Interviewer: A phenylalanine on a strand of our target, a bacterial lactoylglutathione lyase-like lyase, lies against the nanobody's CDR3 loop.

The target is: MEIKKILTRLYVNDINTAIEFYKKLLNQDCDLRFKYTEMNLELAQIGNILILGGNHEALKPFKDTKATFLVDSVIEFREFLLKNDAVIVRDLKKVPTGMNLTVKHLDGTIVEYVEHKNINS

The starting nanobody is: QVQLVESGGGLVQPGGSLRLSCAASGFTLSDFPVNWYRQVPGQGLEWVTSISTRGKTEYADSVKGRFTVSRDNPKSTVSLQMNSLKPEDTGVYYCMAVLDWRGGKAHWGQGTQVTVSS

A model of the two together, with the target as the first chain:
């Protein structure tokens, strides 16, 4: 049971301004930037920051989630979390890239747990 | 392994047309949105167009009405039809897919050269 990466999710209306600011703040280039036209969003990743850019309506379904935890096994984390007073917000969902789980931690923090399929080689 | 390969670039006169193709292997293209970018000489990387998994499209203002993106999911390809080409469209064209927006990597093709010149 391993957390591979923690991404802080940021929600902004002006992604260009946010990217320029966080590139300077973190002294890092943007690792990823693309338009997600289906959701009317543009996304960027800089280090451990995942920025979702869009208008209020486009952001609304996502804004409650504070972080994304990339993990080795969402199933094992689900078991641990339920034993430790977490509440399922959105249960296990199989997607083309792997599997996702959204939980509310005991302190009220909403986190999405993401397991990726090994598709990189 | 995950691969994207662009093809269909070449030399064309202003006002001409080209059809670019992006072929995918190692993953199911129909499950992911695809973006086209171009590297224009003297400028940075510029977003050109996007196509969603359901076929919803979006275009940069500079190409609206001239470019049409489409997908053929059974063939695992995305195409970019470029009409009424201008010298300003000269550049290297890349297709790109992000296989998971939740911290996944961008997968880029190698690029295909488009040159619009007399």
């Amino acid at each position: 049971m391993e957390i591979k990466k923690i991404l802080t999710r940021l929600y902004v209306n002006d992604i260009n301004t946010a990217i320029e600011f966080y590139k300077k703040l973190l002294n890092q280039d943007c690792d990823l930037r693309f338009k997600y036209t289906e959701m009317n969003l543009e996304l960027a990743q800089i280090g451990n920051i995942l920025i979702l850019g869009g208008n209020h309506e486009a952001l609304k379904p996502f804004k409650d989630t504070k972080a994304t935890f990339l993990v080795d096994s969402v199933i094992e984390f689900r078991e641990f979390l339920l034993k430790n007073d977490a509440v399922i917000v959105r249960d296990l969902k199989k997607v083309p890239t792997g599997m996702n789980l959204t939980v509310k931690h005991l302190d009220g923090t909403i986190v999405e747990y993401v397991e990726h399929k090994n598709i990189n080689s | 392994q995950v691969q994207l390969v662009e093809s269909g670039g070449g030399l064309v006169q202003p006002g001409g047309s080209l059809r670019l193709s992006c072929a995918a292997s190692g993953f199911t293209l129909s499950d992911f949105p695809v973006n086209w970018y171009r590297q224009v000489p003297g400028q940075g990387l510029e977003w050109v167009t996007s196509i969603s998994t359901r076929g919803k499209t979006e275009y940069a203002d500079s190409v609206k009405g001239r470019f049409t993106v489409s997908r053929d999911n059974p063939k695992s390809t995305v195409s970019l039809q470029m009409n009424s080409l201008k010298p300003e469209d000269t550049g290297v064209y890349y297709c790109m897919a992000v296989l998971d927006w939740r911290g996944g990597k961008a997968h880029w093709g190698q690029g295909t050269q488009v040159t619009v010149s007399s």

How do we judge a swap?

Designer: Each candidate is compared with the running best, initially the starting nanobody. Structures and outcomes alike are computed, with nothing measured experimentally. Numbering runs sequentially along each chain.

Interviewer: Binder Trp101, in CDR3, rests against the target's Arg9, Phe34, Tyr36, Leu43, Leu50 and Phe62. Does W101K attach better?

Designer: No, it is predicted to attach less well, with no reliable pose. Lysine probably cannot replace a broad ring in this largely hydrophobic pocket.

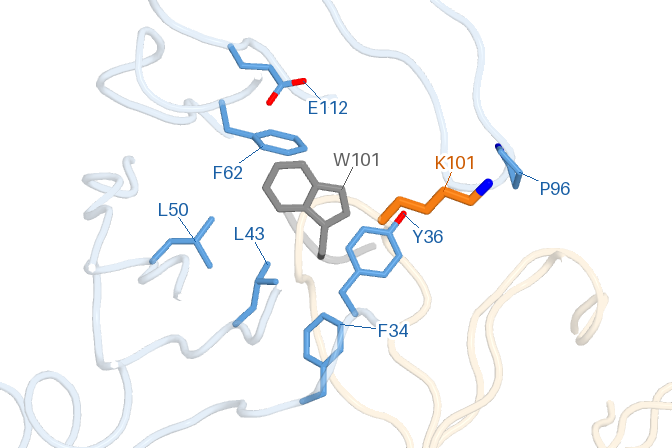
W101K overlaid on the earlier pose near target Phe34, Tyr36 and Phe62, with the old side chain gray, the new orange and target residues blue. Only one of the repeated predictions is pictured each time, with dashes for its possible hydrogen bonds; the text follows the consensus of the predictions, so the two can differ.

Interviewer: In CDR2, Ser50 grazes target Lys35 and Thr37. Does S50I cost us anything?

Designer: Yes, predicted binding drops, and the placement is uncertain. Branched isoleucine may crowd this polar spot.

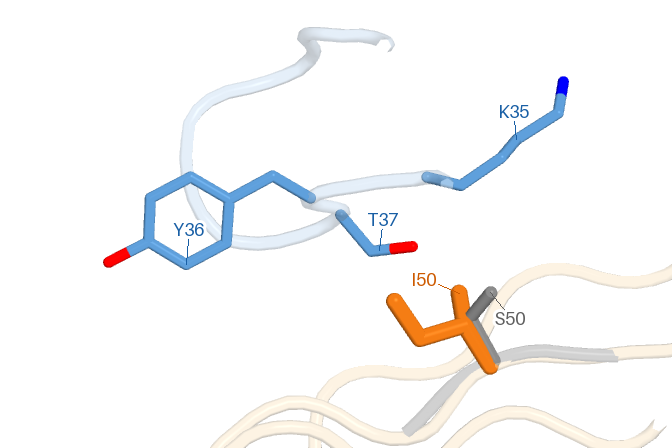
S50I beside target Lys35, Tyr36 and Thr37.

Interviewer: CDR3's Asp100 lies against target Thr97 and His116, hydrogen-bonding to both. Does D100G leave binding unchanged?

Designer: No, computed binding goes down, without a dependable pose. Glycine has no side chain for those bonds and may loosen the loop.

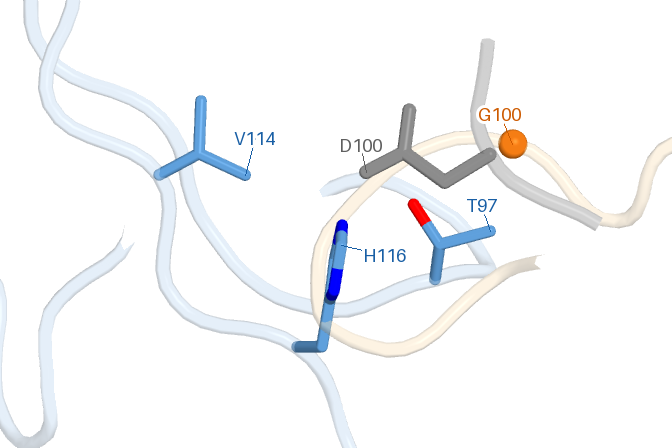
D100G near target Thr97, Val114 and His116.

Interviewer: Lys105, also in CDR3, brushes target Leu32 and Asn120. Does K105H improve attachment?

Designer: No, the prediction is about as before. Histidine settles against target His116, but binder Asp100 loses its bond to target Thr97, so the changes may cancel.

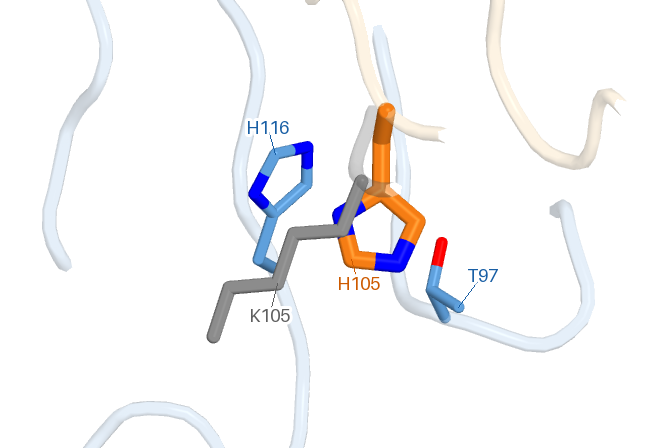
K105H with target Thr97 and His116.

Interviewer: CDR3's Arg102 contacts target Val114, forms a salt bridge with Glu112 and bonds through its backbone to His116. Is there a price for R102P?

Designer: No, predicted binding holds, though without a trustworthy pose that is doubtful. Proline cannot make a salt bridge, and the contacts don't explain the tolerance.

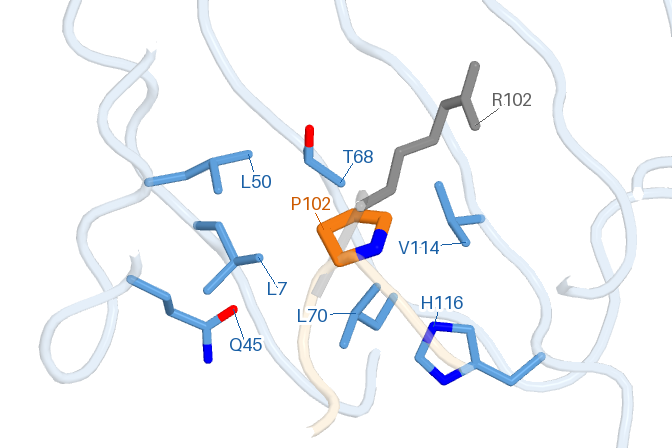
R102P near target Thr68, Val114 and His116.

Interviewer: Back to binder Asp100 and its bonds to target Thr97 and His116. Is binding the same with D100R?

Designer: No, it is predicted to fall, and no clear pose emerges. Since glycine also loses, aspartate's short, hydrogen-bond-accepting side chain seems to suit this loop arrangement.

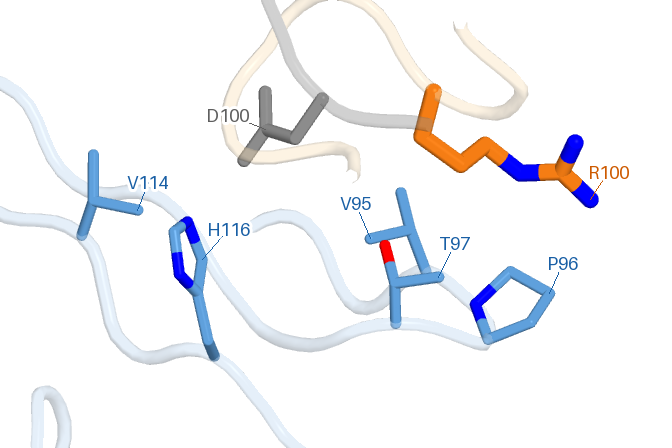
D100R beside target Pro96, Thr97 and His116.

Interviewer: Binder Lys105 has only its glancing contact with target Leu32 and Asn120. Does K105Y attach better?

Designer: Yes, it is predicted to, and it becomes the running best. Tyrosine lies against target His116 and Ile119, its larger ring plausibly covering more than histidine's. The interface shifts too, and binder Arg54 loses its salt bridge to target Glu38.

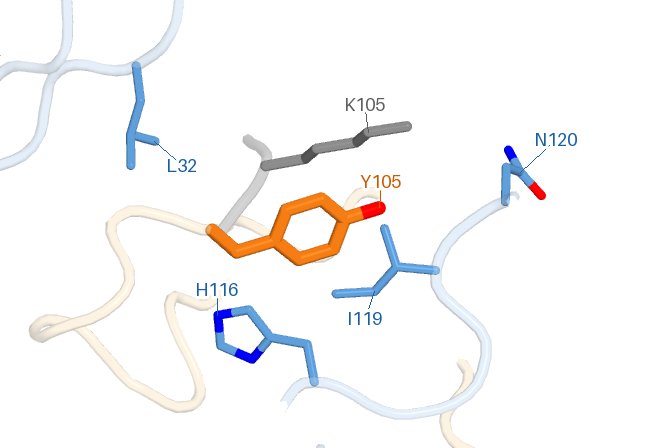
K105Y among target Leu32, His116, Ile119 and Asn120.

Interviewer: CDR2's Ser52 sits against target Glu38. Do we lose anything with S52N?

Designer: No, modelled binding holds. Asparagine keeps that contact and adds a hydrogen bond to target Thr37, which may merely replace one to water. Serine stays.

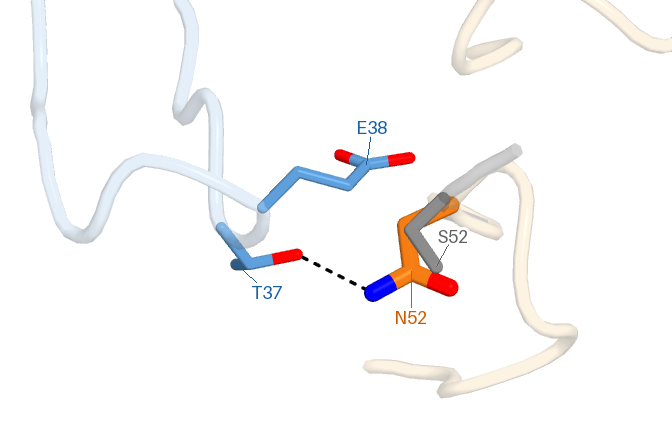
S52N with target Thr37 and Glu38.

Interviewer: CDR3's Val98 leans on target Phe34. Does V98D leave binding unchanged?

Designer: No, predicted binding falls sharply, with no convincing pose. Burying a carboxylate against an aromatic face likely strips away its water without compensation.

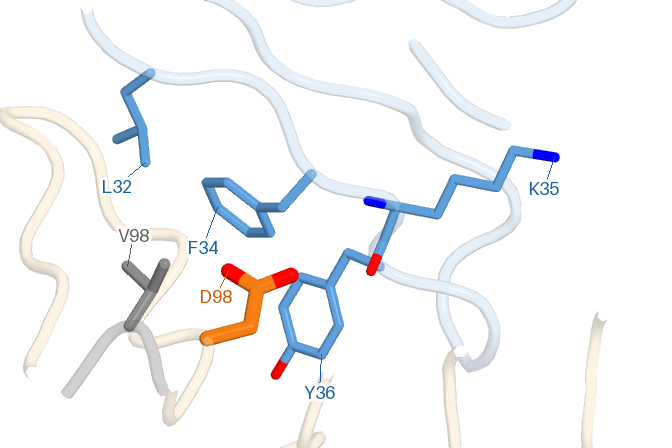
V98D near target Leu32, Phe34 and Tyr36.

Interviewer: Binder Arg102 now pairs with target Glu112, presses against the like-charged Arg90 and bonds through its backbone to Thr68. Does R102K attach better?

Designer: No, less well in the prediction, and its placement is unresolved. Charge alone seems insufficient; arginine's reach and flat tip may matter in this arrangement.

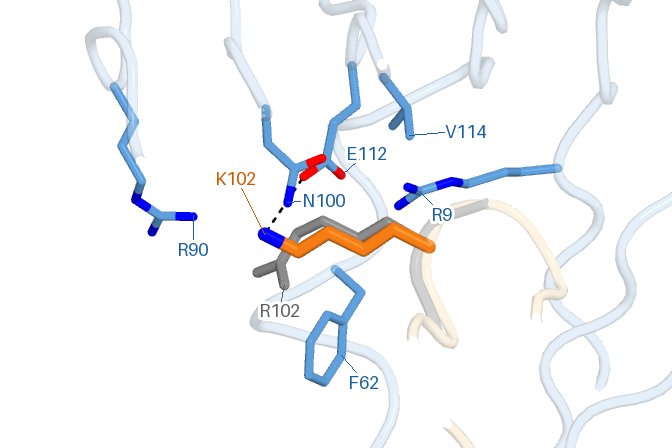
R102K near target Arg9, Arg90 and Glu112.

Interviewer: Binder Trp101 currently touches target Phe34, Tyr36, Leu43 and Phe62. Does W101E cost us binding?

Designer: Yes, a great deal by the prediction, leaving no credible pose. With either charge losing here, the pocket appears to want a large hydrophobic ring.

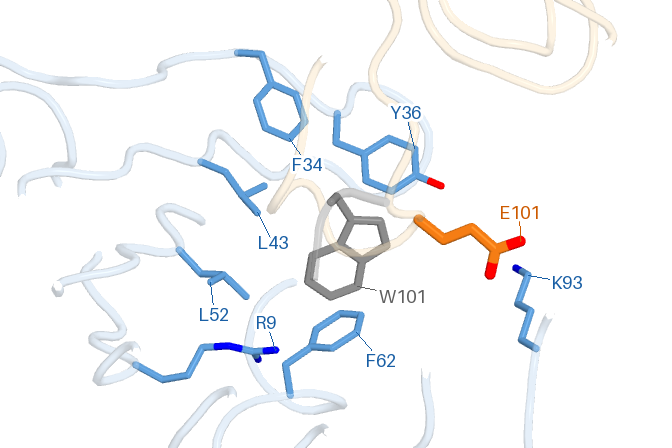
W101E among target Phe34, Tyr36, Leu43 and Phe62.

Interviewer: CDR3's Leu99 rests on target Pro96 and Thr97. Is binding unchanged by L99F?

Designer: Yes, essentially unchanged in the model. Phenylalanine touches the same loop residues, so the extra bulk apparently adds little. We keep leucine.

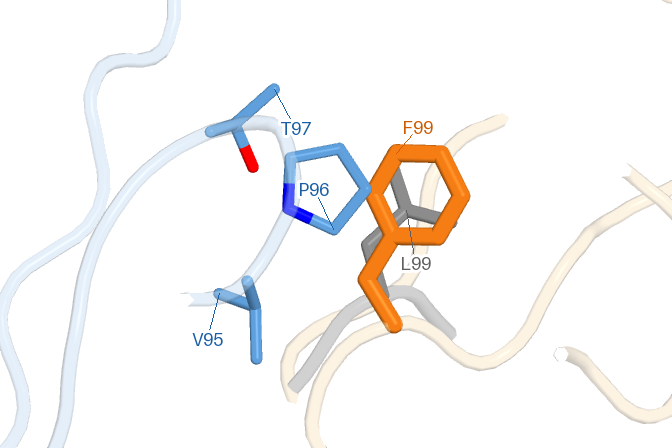
L99F against target Val95, Pro96 and Thr97.

Interviewer: Take R102P with Tyr105 in place, where the binder's arginine engages target Glu112, Arg90 and Thr68. Does attachment improve?

Designer: No, it is predicted to be far weaker, again without a reliable pose. Proline removes the salt bridge and restricts the backbone. Given its earlier neutral, if doubtful, result, the cost may depend on how the loop sits.

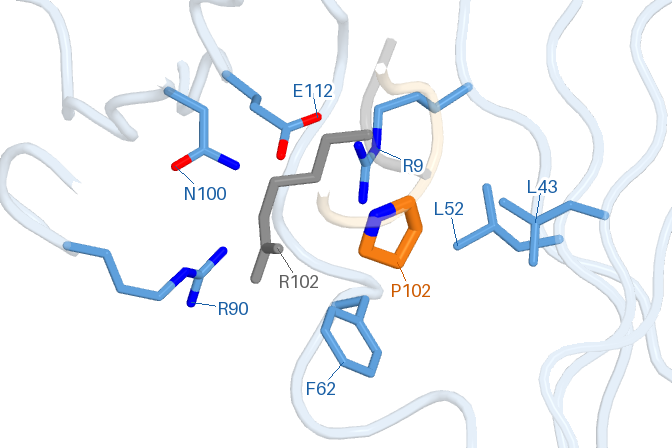
R102P near target Arg9, Arg90 and Glu112.

Interviewer: CDR3's Gly103 just skims target Leu7, Gln45, Thr68, Leu70, Val114 and His116. Does G103S carry a cost?

Designer: No, it brings a large predicted gain and becomes the running best. Serine hydrogen-bonds to target His116, probably filling a small gap and steadying the loop. Elsewhere, binder Asp31 and Phe32 regain contacts with target Pro96 and Thr97, while binder Thr53 loses its bonds to target Glu38.

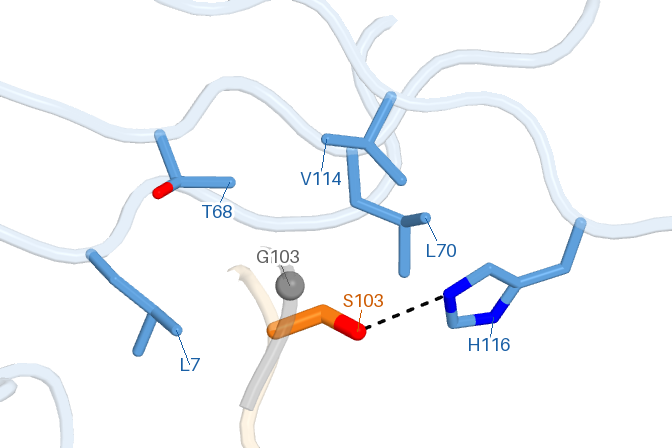
G103S near target Leu7, Thr68, Val114 and His116.

Interviewer: CDR3's Ala106 touches target Leu32. Does A106V leave binding as it is?

Designer: No, computed binding rises greatly, making this the running best. Valine touches the same leucine. A snugger hydrophobic fit is plausible, though the contacts alone don't explain so large a gain.

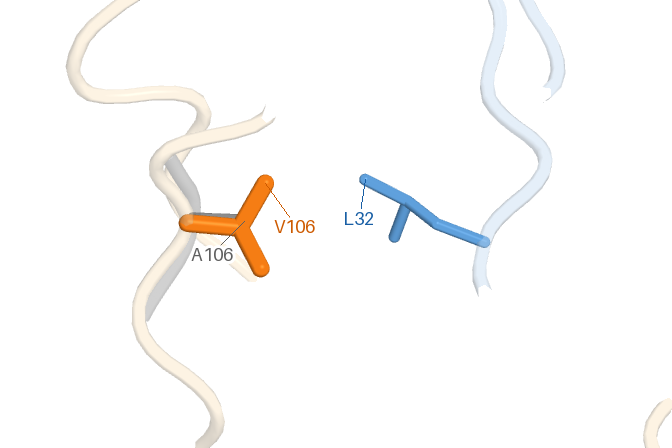
A106V against target Leu32.

Interviewer: In CDR1, Pro33 rests against target Tyr36. Does P33L attach better?

Designer: No, it is expected to attach less well. Leucine keeps the contact, but binder Ser50 and Ser52 lose hydrogen bonds to target Thr37 and Glu38, although binder Thr53 gains one to Glu38. Compact proline may let CDR2 sit better.

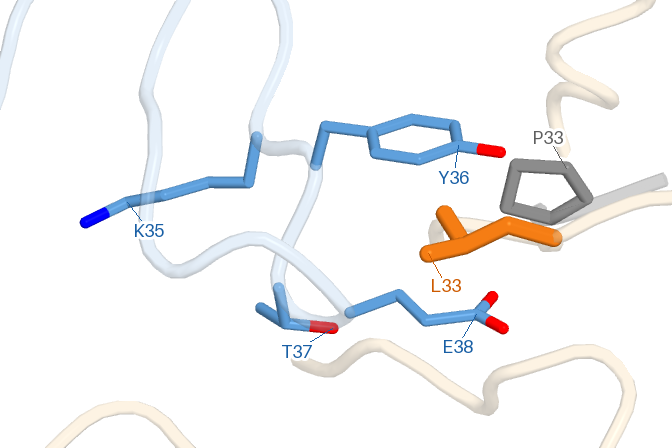
P33L beside target Tyr36, Thr37 and Glu38.

Interviewer: Binder Ser52 now touches and hydrogen-bonds to target Glu38. Does S52R cost anything?

Designer: Yes, predicted binding declines. Arginine touches Glu38 without forming a salt bridge and bonds to target Thr37's backbone, while binder Ser50 loses its bond to Thr37. Since asparagine is tolerated earlier, length may be the problem.

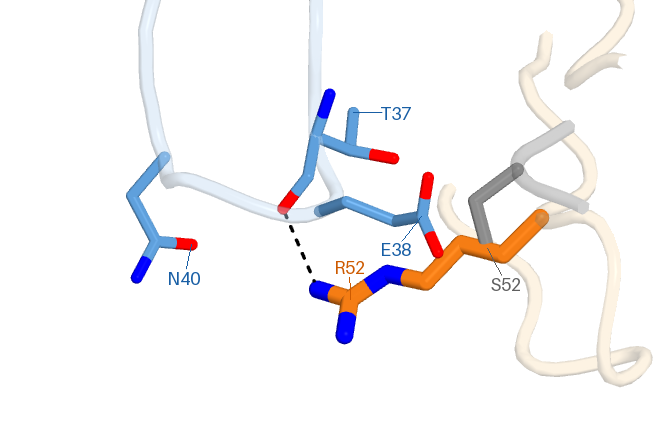
S52R near target Thr37, Glu38 and Asn40.

Interviewer: Which design comes out best overall?

Designer: The one carrying K105Y, G103S and A106V. It has a confidently modelled interface and is predicted to bind far better than the start.

Its sequence is: QVQLVESGGGLVQPGGSLRLSCAASGFTLSDFPVNWYRQVPGQGLEWVTSISTRGKTEYADSVKGRFTVSRDNPKSTVSLQMNSLKPEDTGVYYCMAVLDWRSGYVHWGQGTQVTVSS

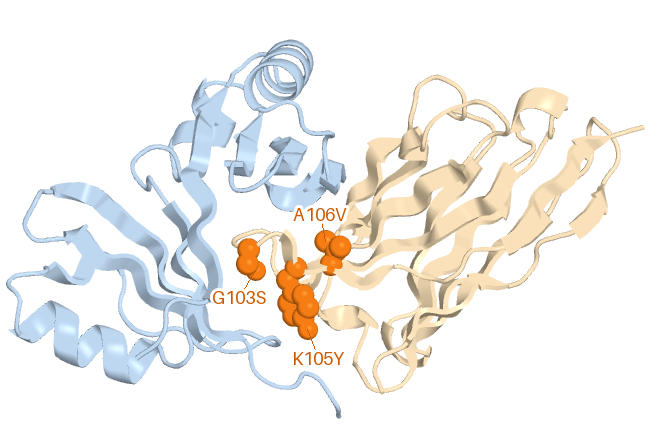
The final complex, with the target pale blue, the binder pale orange and the changed side chains as orange spheres.

Interviewer: So what does this target want from a binder?

Designer: The predictions favor a hydrophobic core supplied by CDR3: tryptophan at binder position 101 among target Phe34, Tyr36, Leu43 and Phe62, valine at 98 against Phe34, and valine at 106 against Leu32. Around target His116, they favor a small hydrogen-bonding serine at 103 and tyrosine's ring at 105. Arginine at 102 pairs with target Glu112. Aspartate at 100 beats both replacements in the starting design, though it makes no clear contact in the final one.

Along the target's Lys35 to Glu38 stretch, they favor compact proline at binder position 33 and small polar residues at 50 and 52. They weigh against charge at 98 or 101, bulky side chains at 33 or 50, arginine at 52, and lysine or proline at 102 once Tyr105 is present.